# Editing an antibody Fv against a Sphingomonas RelE/ParE toxin

The target is a type II toxin-antitoxin system RelE/ParE family toxin from Sphingomonas.

Target sequence (residues cited without a prefix): MHTVIETNAYLRAAKLAGVDDDERSAIVDLIAENPEAGDIMPGCGGARKLRVAREGGGKSGGYRVVTYFAGEAFPVFLLTVFPKNVKTNLTKDEQNTFAGACKRLTDGLGGR

Starting Fv (heavy chain H: and light chain L:, each numbered sequentially): VH: EVQLVESGGDLVKPGGSLRLSCVASGFKISQGDMSWVRQIPEKRLEWVATIIVIDNKKYYVDAVKGRFTISRDNAKNTLYLQMNSLRAEDTAIYYCTREDSDSDALLYWGQGTLVTVSS VL: EIVMTQTHKFMSTSVGDRVNITCKASQDVGDDLAWYQQKPGQAPKLLIYWADHLETGVPSRFSGSGSGTDFTFTISSLEPEDVAVYYCQQDEDDDTFGGGTKLEIK

Predicted structure:
């Protein structure tokens, strides 16, 4: 199991998406067991996006969680979350925002 | 380069069993949701089963529940479909697919493997 | 189950003409709709996702529009290599596909 860090941005996004405390805890546990799940988001500095099912939902429902995992020596960071029905194409500015966040997380850990 | 290669399709009698395999290359099947989609000869596409990468939850179309089992072996980078109690209406080309998280659509498809269920 | 209906099973159109293929959902699917192209002997190929987003590498003559229950796939100027069957697919609930529209050249 890997250490998972819920960033402040993730916690704010979880409140907006209606993710309750039990769902937050379940998401942390699932990602801790598979930190490389999801697809690398192009232009986002190595962030991944993955589907997390919601209790009582079908195959297609649930949340989309954005994570960052720099490697086995680092924790997995939860960057944001949104429900399926809130889909956005990332602009280049949004991609650069994620890339900058991922770089700051890696630099902060590697600067020791 | 991403590739999905299916195998195991055959001619079987009703009530028989087959195991389909799908070997992935260019990505790890532990990273994305994987599905089987079948195409009835001539036209229709039908989603059959999905395995969710993060929690291994499995979903099936009603017509195959209790008869088909989707599974994967991450070490072999291989997706499986165990098909039991086969029926004539299961005759189709079976495709292995992977959902892409950017598009939320079935971006990667194999070439398909033909299953024929006939007396 | 969400039923996806493509009213026209066949369409015959001239090279260079605009082609519109329609798809109707039995209930609101928002923008959770994809379009696939399938040529003989090949697997389906994703062209459009989220109703109107073009997949990487797909020519700009292809486009999609619509939301809710009524969707349209458009080829702005038909080319000979566009002869294929086109399928819509919703992803709001367990995936379902339209019956397909076969596009032919006159």
């Amino acid at each position: 199991m890997h250490t998972v860090i819920e960033t402040n941005a993730y916690l704010r996004a979880a409140k907006l998406a209606g993710v309750d405390d039990d769902e937050r805890s379940a998401i942390v546990d699932l990602i801790a067991e598979n930190p490389e799940a999801g697809d690398i988001m192009p232009g986002c500095g190595g962030a991944r996006k993955l589907r997390v099912a919601r209790e009582g939902g079908g195959k297609s429902g649930g949340y989309r969680v954005v994570t960052y995992f720099a490697g086995e020596a680092f924790p997995v960071f939860l960057l944001t979350v949104f429900p399926k029905n809130v889909k956005t194409n990332l602009t280049k500015d949004e991609q650069n925002t994620f890339a900058g966040a991922c770089k700051r997380l890696t630099d902060g850990l590697g600067g020791r | 380069e991403v590739q999905l290669v299916e195998s195991g399709g055959d001619l079987v009698k009703p009530g028989g069993s087959l195991r389909l395999s799908c070997v992935a290359s260019g990505f790890k099947i532990s990273q994305g949701d994987m599905s089987w989609v079948r195409q009835i000869p001539e036209k229709r596409l039908e989603w059959v089963a999905t395995i969710i990468v993060i929690d291994n939850k499995k979903y099936y179309v009603d017509a195959v529940k209790g008869r088909f089992t989707i599974s994967r072996d991450n070490a072999k980078n291989t997706l499986y479909l165990q098909m039991n109690s086969l029926r004539a209406e299961d005759t189709a080309i079976y495709y292995c697919t992977r959902e892409d998280s950017d598009s939320d659509a079935l971006l990667y498809w194999g070439q398909g493997t033909l299953v024929t269920v006939s007396s | 189950e969400i039923v996806m209906t493509q009213t026209h099973k066949f369409m015959s159109t001239s090279v260079g003409d605009r082609v519109n293929i329609t798809c109707k959902a039995s209930q609101d699917v928002g923008d959770d709709l994809a379009w696939y192209q399938q040529k003989p002997g090949q697997a389906p190929k994703l062209l459009i996702y989220w109703a109107d987003h073009l997949e990487t590498g797909v020519p700009s003559r292809f486009s999609g529009s619509g939301s809710g229950t009524d969707f349209t796939f458009t080829i702005s100027s038909l080319e000979p290599e566009d002869v294929a069957v086109y399928y819509c697919q919703q992803d709001e609930d367990d995936d379902t596909f339209g019956g397909g529209t076969k596009l032919e050249i006159k």

All structures and binding effects described here are computed predictions; none has been measured.

## 1. Candidate H:D33N, H:Y59N, H:R98N, H:S101F

In the starting baseline, H:Asp33 forms a salt bridge with Arg51 and H:Arg98 with Asp39. H:Tyr59 rests against Gly58 and Lys59, and H:Ser101 hydrogen-bonds to Asp39 and Lys49. The edits are predicted to weaken binding greatly and are dropped. No reliable bound structure emerges, so the loss of charge pairing is only a possible cause.

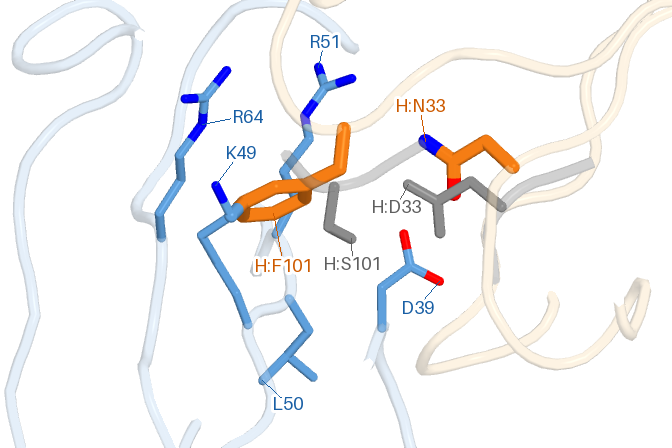
H:S101F and H:D33N near Asp39, Lys49 and Arg51, with old side chains gray, new ones orange and target residues blue. In every panel, a dashed line is a polar contact in that particular model; the text counts only contacts that most of the models share.

## 2. Candidate H:D104S

H:Asp104, in CDR-H3, forms a salt bridge with Arg64. The predicted effect of serine is negative, so aspartate stays. H:Ser104 still hydrogen-bonds to Arg64, which suggests that a neutral hydroxyl cannot fully replace a carboxylate beside this arginine.

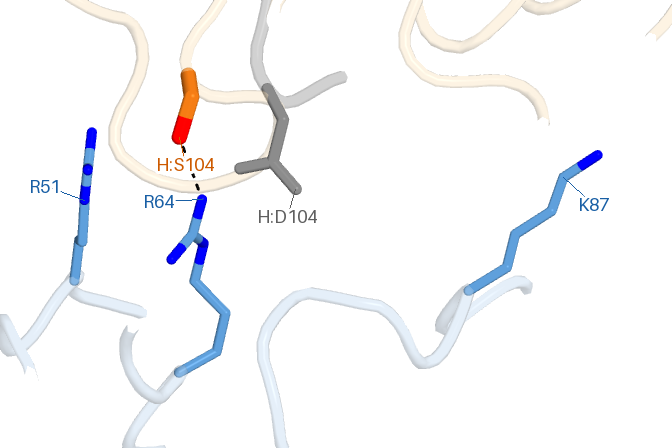
H:D104S with Arg51, Arg64 and Lys87.

## 3. Candidate H:I54V, H:S101A, L:D91T, L:D93K

H:Ile54, in CDR-H2, contacts Leu30, Ile31 and Leu50, and H:Ser101 bonds to Asp39 and Lys49. In CDR-L3, L:Asp91 pairs with Lys59 and Lys84 and hydrogen-bonds to Ser60, which L:Asp93 only grazes. This candidate is a poorer predicted binder and is set aside.

H:Val54 trades Ile31 for Val52, H:Ala101 keeps a backbone bond to Asp39, and L:Lys93 stays peripheral. L:Thr91 retains only a backbone bond to Lys84. That loss may contribute, but no edit is isolated.

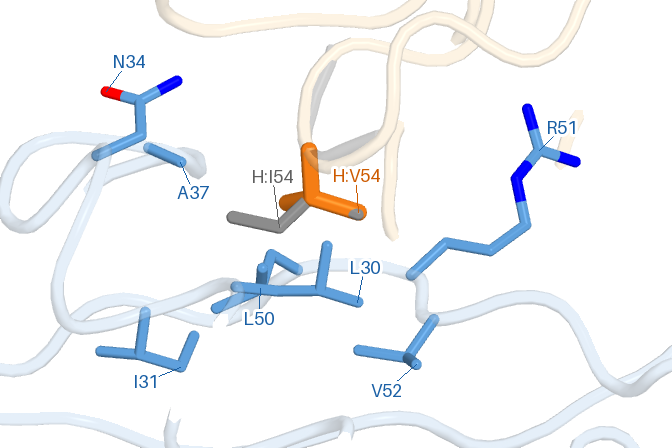
H:I54V among Leu30, Ile31, Leu50 and Val52.

## 4. Candidate H:Q31M, H:D104W, L:D32E, L:D95Q

H:Gln31 bonds to Gly38 backbone to backbone, while H:Asp104, L:Asp32 and L:Asp95 pair with Arg64, Lys84 and Lys59, respectively. The predicted effect is strongly negative, and the baseline stands. The modelled complex is too uncertain to assign contacts. Removing acids that face basic residues, and adding a bulky indole, are plausible causes.

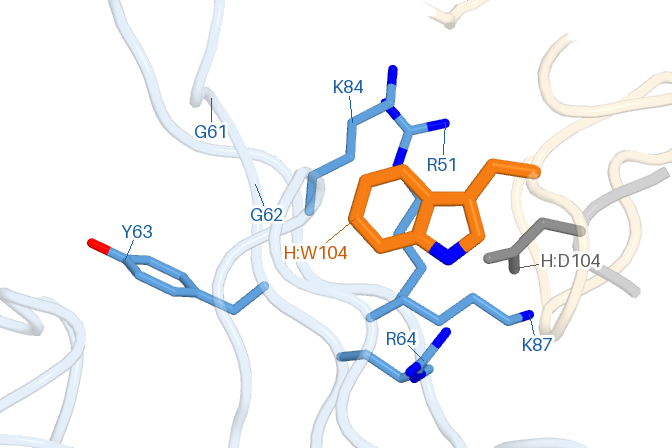
H:D104W with Arg51, Arg64 and Lys84.

## 5. Candidate L:D93E

L:Asp93 lies at the interface edge, scarcely reaching Ser60. Predicted binding is essentially unchanged, and the edit is not adopted. L:Glu93 is just as marginal, so the extra methylene apparently finds nothing to engage.

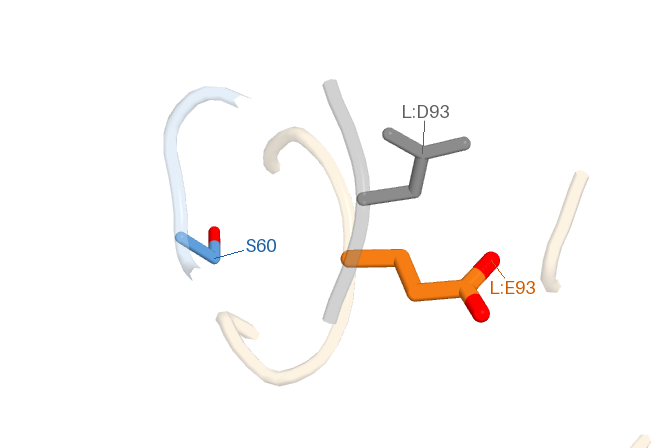
L:D93E beside Ser60.

## 6. Candidate H:D55R, L:D32L, L:D91N, L:D93Y

H:Asp55 lies against Leu30, L:Asp32 pairs with Lys84, L:Asp91 engages Lys59, Ser60 and Lys84, and L:Asp93 skims Ser60. Together the edits are predicted to weaken binding, and none is kept.

H:Arg55 gains a salt bridge to Glu55, but neighbouring H:Ile54 loses Ile31 and Leu50. L:Leu32 hardly reaches Lys84, L:Asn91 keeps only a backbone bond to it, and L:Tyr93 stays marginal. The new ion pair probably cannot offset the lost packing and charge pairing.

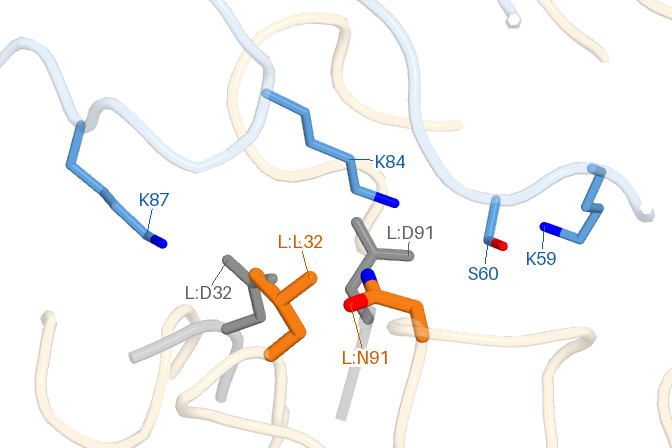
L:D91N and L:D32L with Lys59, Ser60 and Lys84.

## 7. Candidate H:Q31K, H:I54V, H:Y59L, L:D95Q

H:Gln31 bonds to the Gly38 backbone, and H:Ile54 meets Leu30, Ile31 and Leu50. H:Tyr59 covers Gly58 and Lys59, the salt-bridge partner of L:Asp95. The result is a much poorer predicted binder, which is discarded.

H:Lys31 preserves the backbone bond and touches Glu36, and H:Val54 remains on the hydrophobic patch. H:Leu59 and L:Gln95 still touch Lys59 but offer neither an aromatic ring nor a countercharge, a likely though unisolated source of the decline.

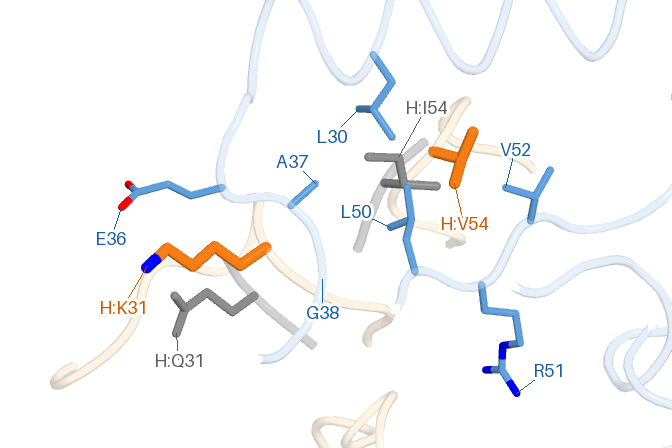
H:I54V and H:Q31K with Leu30, Glu36, Gly38 and Leu50.

## 8. Candidate H:D55R, L:D95N

H:Asp55 touches Leu30, and L:Asp95 pairs with Lys59. The predicted effect is negative, so both aspartates remain. H:Arg55 reaches Ala26 and Glu55, but H:Ile54 again loses Ile31 and Leu50, and L:Asn95 nearly lets go of Lys59. Arginine may pull CDR-H2 off its hydrophobic seat, although the missing light-chain charge could equally be responsible.

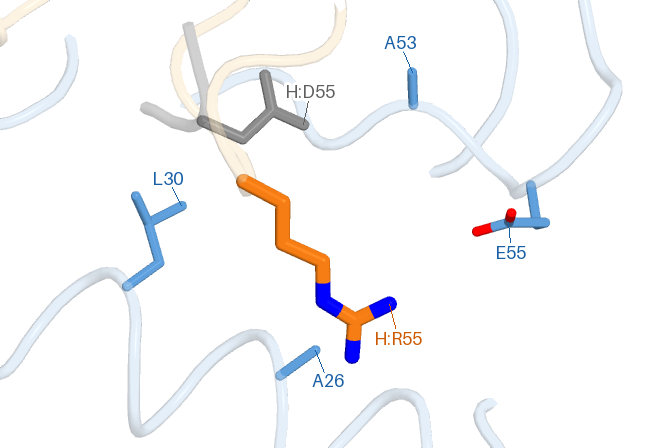
H:D55R with Ala26, Leu30 and Glu55.

## 9. Candidate H:Q31N, H:D104M, L:H53N, L:D93E

H:Gln31 bonds to Gly38, H:Asp104 pairs with Arg64, L:His53 hydrogen-bonds to and leans on Asn89, and L:Asp93 grazes Ser60. This set is predicted to weaken binding and is not retained.

H:Asn31 keeps the backbone bond, while L:Asn53 and L:Glu93 make little contact. H:Met104 lies against Arg51, Arg64 and Lys84 without balancing their charge, a probable cost given the serine result in candidate 2.

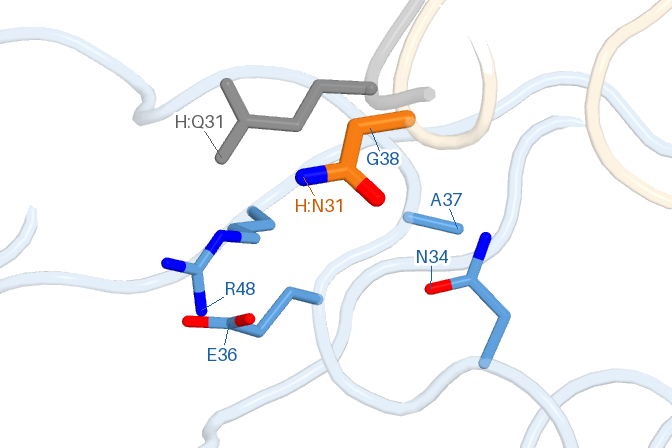
H:Q31N near Glu36, Ala37 and Gly38.

## 10. Candidate H:D33W, H:Y59D

H:Asp33, in CDR-H1, pairs with Arg51, and H:Tyr59 covers Gly58 and Lys59. A large weakening of binding is predicted, leaving the baseline in place.

H:Trp33 contacts Arg51 and Ala53 and bonds to the Arg51 backbone, but the salt bridge is gone. H:Asp59 scarcely reaches Lys59, which also loses framework residue H:Trp47. Either edit could dominate; a nearby acid seems a poor substitute for packing along this lysine.

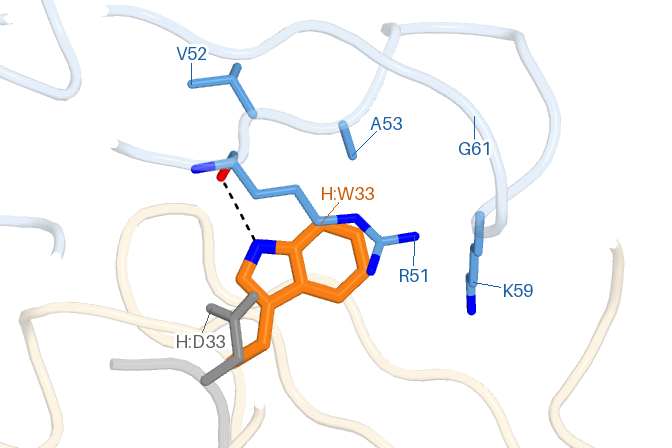
H:D33W with Arg51, Ala53 and Lys59.

## 11. Candidate L:H53N

L:His53, in CDR-L2, rests on Asn89 and hydrogen-bonds to it. The predicted effect is neutral, and histidine stays. L:Asn53 keeps the hydrogen bond without the packing, suggesting that the ring contributes little.

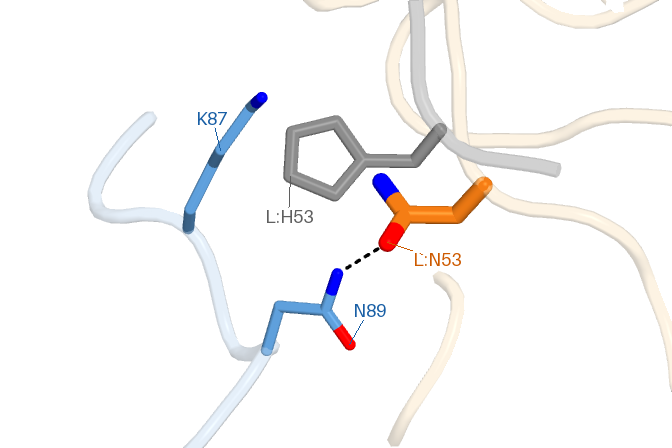
L:H53N beside Lys87 and Asn89.

## 12. Candidate L:D94E

L:Asp94 makes only glancing contact with Lys59 and Ser60. The candidate is a comparable predicted binder and does not replace the baseline. L:Glu94 merely brushes Ser60, so lengthening this acid appears to add nothing.

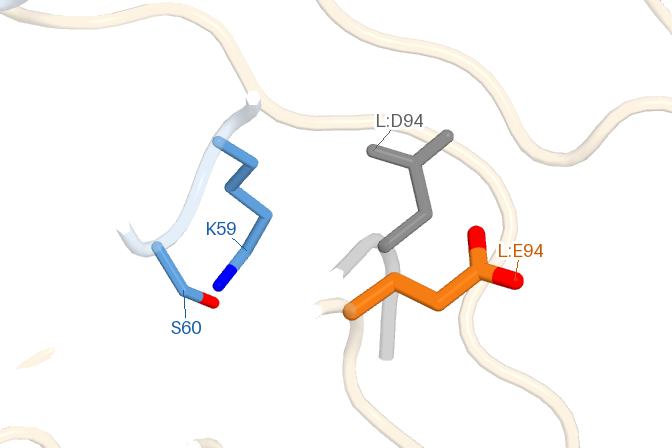
L:D94E beside Lys59 and Ser60.

## 13. Candidate H:L106F, L:D91S

H:Leu106, in CDR-H3, has no persistent target contact, whereas L:Asp91 forms salt bridges with Lys59 and Lys84 and bonds to Ser60. The pair is predicted to strengthen binding, and both edits enter the baseline.

L:Ser91 gives up the salt bridges but keeps backbone bonds to Ser60 and Lys84. H:Glu99 now pairs with Lys59 and H:Asp104 with Arg51, though both pairings also appear in poorer candidates. H:Phe106 stays off the target. The contacts do not clearly explain the gain, which could come from either edit.

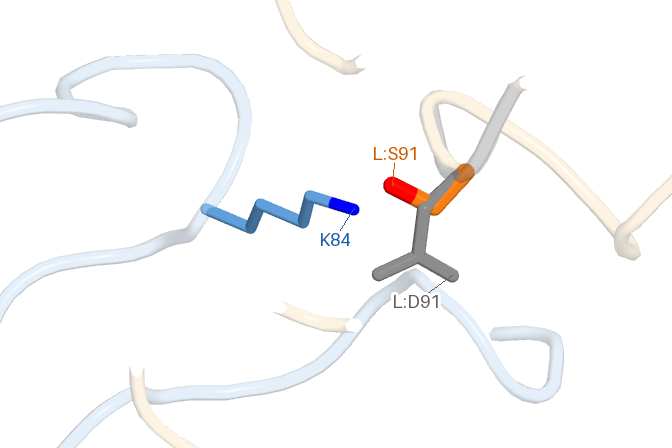
L:D91S beside Lys84, with the old binder superposed on the new pose.

## 14. Candidate L:S91T

L:Ser91 makes backbone hydrogen bonds with Ser60 and Lys84. Threonine has a strongly negative predicted effect, so serine is kept.

L:Thr91 loses those bonds, and H:Asp104 loses a salt bridge to Lys84, despite new contacts elsewhere with Lys87 and Thr88. The added methyl branch probably crowds or reshapes the loop, consistent with the threonine-bearing candidate 3.

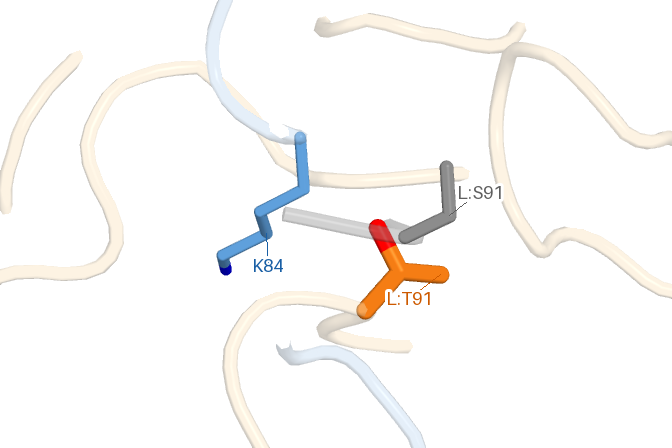
L:S91T beside Lys84.

## 15. Candidate H:I52F

H:Ile52, in CDR-H2, lies against Arg51. Phenylalanine gives a better predicted binder, which becomes the baseline.

H:Phe52 spans Arg51, Ala53 and Lys59, while H:Asp33 and H:Glu99 close in on Arg51. The broad ring likely suits the long arginine and lysine side chains, outweighing the light chain's lost backbone bonds to Ser60.

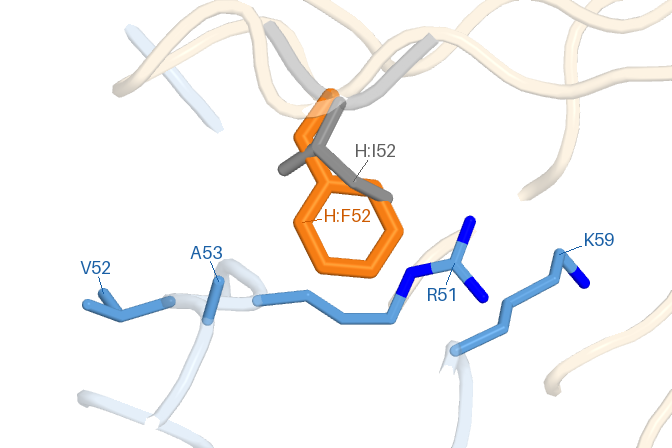
H:I52F with Arg51, Ala53 and Lys59.

## 16. Candidate H:V53A, H:D100I, H:D104E, L:H53N

H:Val53 touches Ala37, H:Asp100 abuts the like-charged Asp39, H:Asp104 pairs with Arg64 and Lys84, and L:His53 engages Asn89. Binding is predicted to weaken, and the edits are dropped.

H:Ile100 contacts Asp39 without repulsion, and H:Glu104 pairs with Arg51, Arg64 and Lys84. However, H:Ala53 leaves Ala37, L:Asn53 hardly meets Asn89, and H:Asp33 and H:Glu99 no longer press against Arg51. Looser packing may outweigh the apparently improved charge pattern.

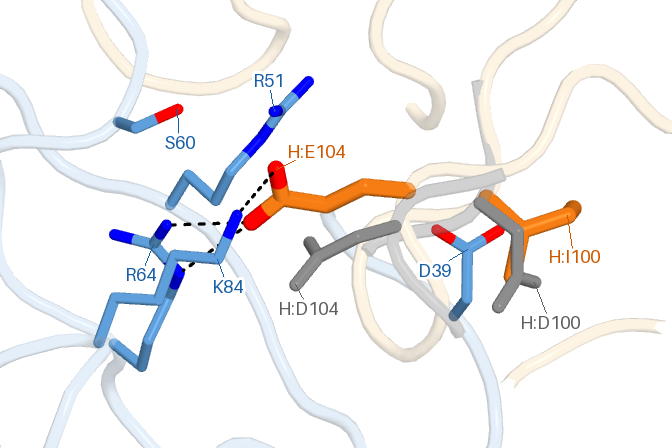
H:D104E and H:D100I with Asp39, Arg51, Arg64 and Lys84.

## 17. Candidate H:G32H, H:I54V, H:S101A, L:D94Y

H:Gly32 has no stable contact, and H:Ile54 meets Leu30, Ile31, Leu50 and Val52. H:Ser101 bonds to Asp39, while L:Asp94 grazes Lys59 and Ser60. The predicted effect is positive, and all four edits are carried forward.

H:His32 hydrogen-bonds to Asp39, and L:Tyr94 covers Gly58 and Lys59 with a backbone bond to Ser60. H:Val54 retains Leu30 and Leu50, while H:Ala101 keeps the backbone bond to Asp39 and touches Leu50. Histidine and tyrosine plausibly help by engaging underused positions, but their contributions are not isolated.

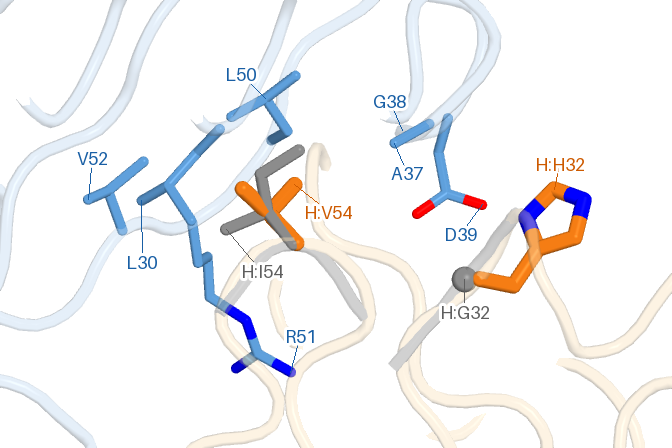
H:I54V and H:G32H with Leu30, Asp39 and Leu50.

## 18. Candidate H:D100K

H:Asp100 sits against Asp39, placing like charges together. Reversing the charge is predicted to weaken binding, so aspartate remains.

H:Lys100 only brushes Asp39 and Arg51. Meanwhile H:Arg98 loses its salt bridge to Asp39, and H:Asp102 loses its hold on Met41 and Lys49. The aspartate may help organize CDR-H3, which would also fit the isoleucine-bearing candidate 16.

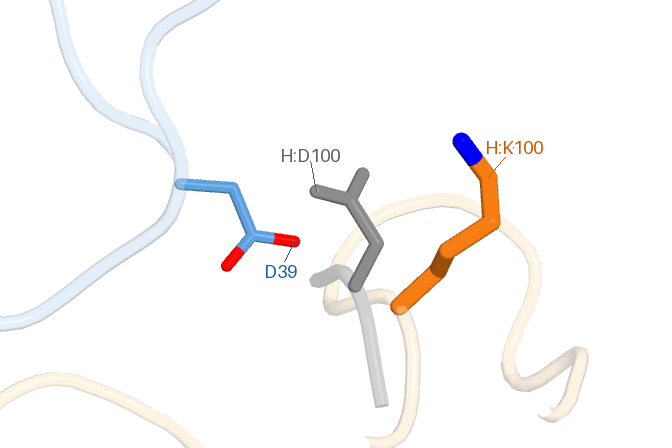
H:D100K beside Asp39.

## Final design and target preferences

Candidate 17 is the best overall and a far better predicted binder than the start, with a confidently modelled interface. It carries H:G32H, H:I52F, H:I54V, H:S101A, H:L106F, L:D91S and L:D94Y.

Final sequence: VH: EVQLVESGGDLVKPGGSLRLSCVASGFKISQHDMSWVRQIPEKRLEWVATIFVVDNKKYYVDAVKGRFTISRDNAKNTLYLQMNSLRAEDTAIYYCTREDADSDAFLYWGQGTLVTVSS VL: EIVMTQTHKFMSTSVGDRVNITCKASQDVGDDLAWYQQKPGQAPKLLIYWADHLETGVPSRFSGSGSGTDFTFTISSLEPEDVAVYYCQQSEDYDTFGGGTKLEIK

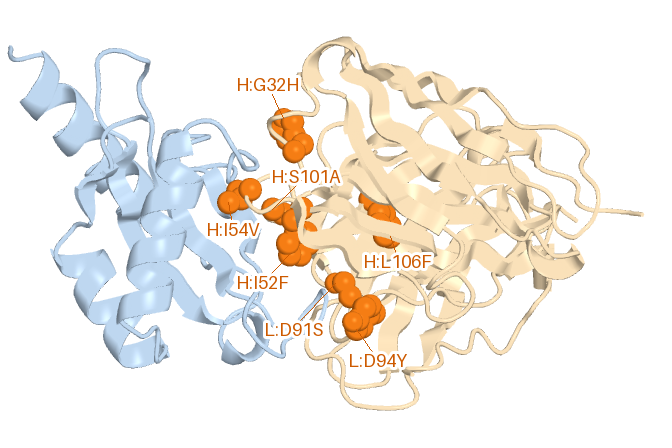
The final complex, with the target pale blue, the binder pale orange and side chains that differ from the start as orange spheres.

The predictions favor acids facing the target's basic residues: H:Asp33 and H:Glu99 at Arg51, H:Glu99 and L:Asp95 at Lys59, H:Asp102 at Lys49, L:Asp32 at Lys84, and H:Asp104 among Arg51, Arg64 and Lys84. Of these, only H:Asp104 is tested alone. They also favor aromatic packing around Arg51, Gly58 and Lys59, shown directly for H:Phe52 and suggested for H:Tyr59 and L:Tyr94.

Elsewhere, the preferred model places an aliphatic side chain, H:Val54, on Leu30 and Leu50, and offers Asp39 a hydrogen bond from H:His32 and a countercharge from H:Arg98. Beside Lys84, it uses the small, unbranched L:Ser91.

The predictions argue against threonine in place of L:Ser91, lysine in place of H:Asp100, and neutralizing H:Asp104. Combined edits also caution against removing H:Asp33, H:Tyr59 or L:Asp95, or replacing H:Asp55 with arginine. Overall, they favor matching the target's charges only where the surrounding packing and loop contacts are preserved.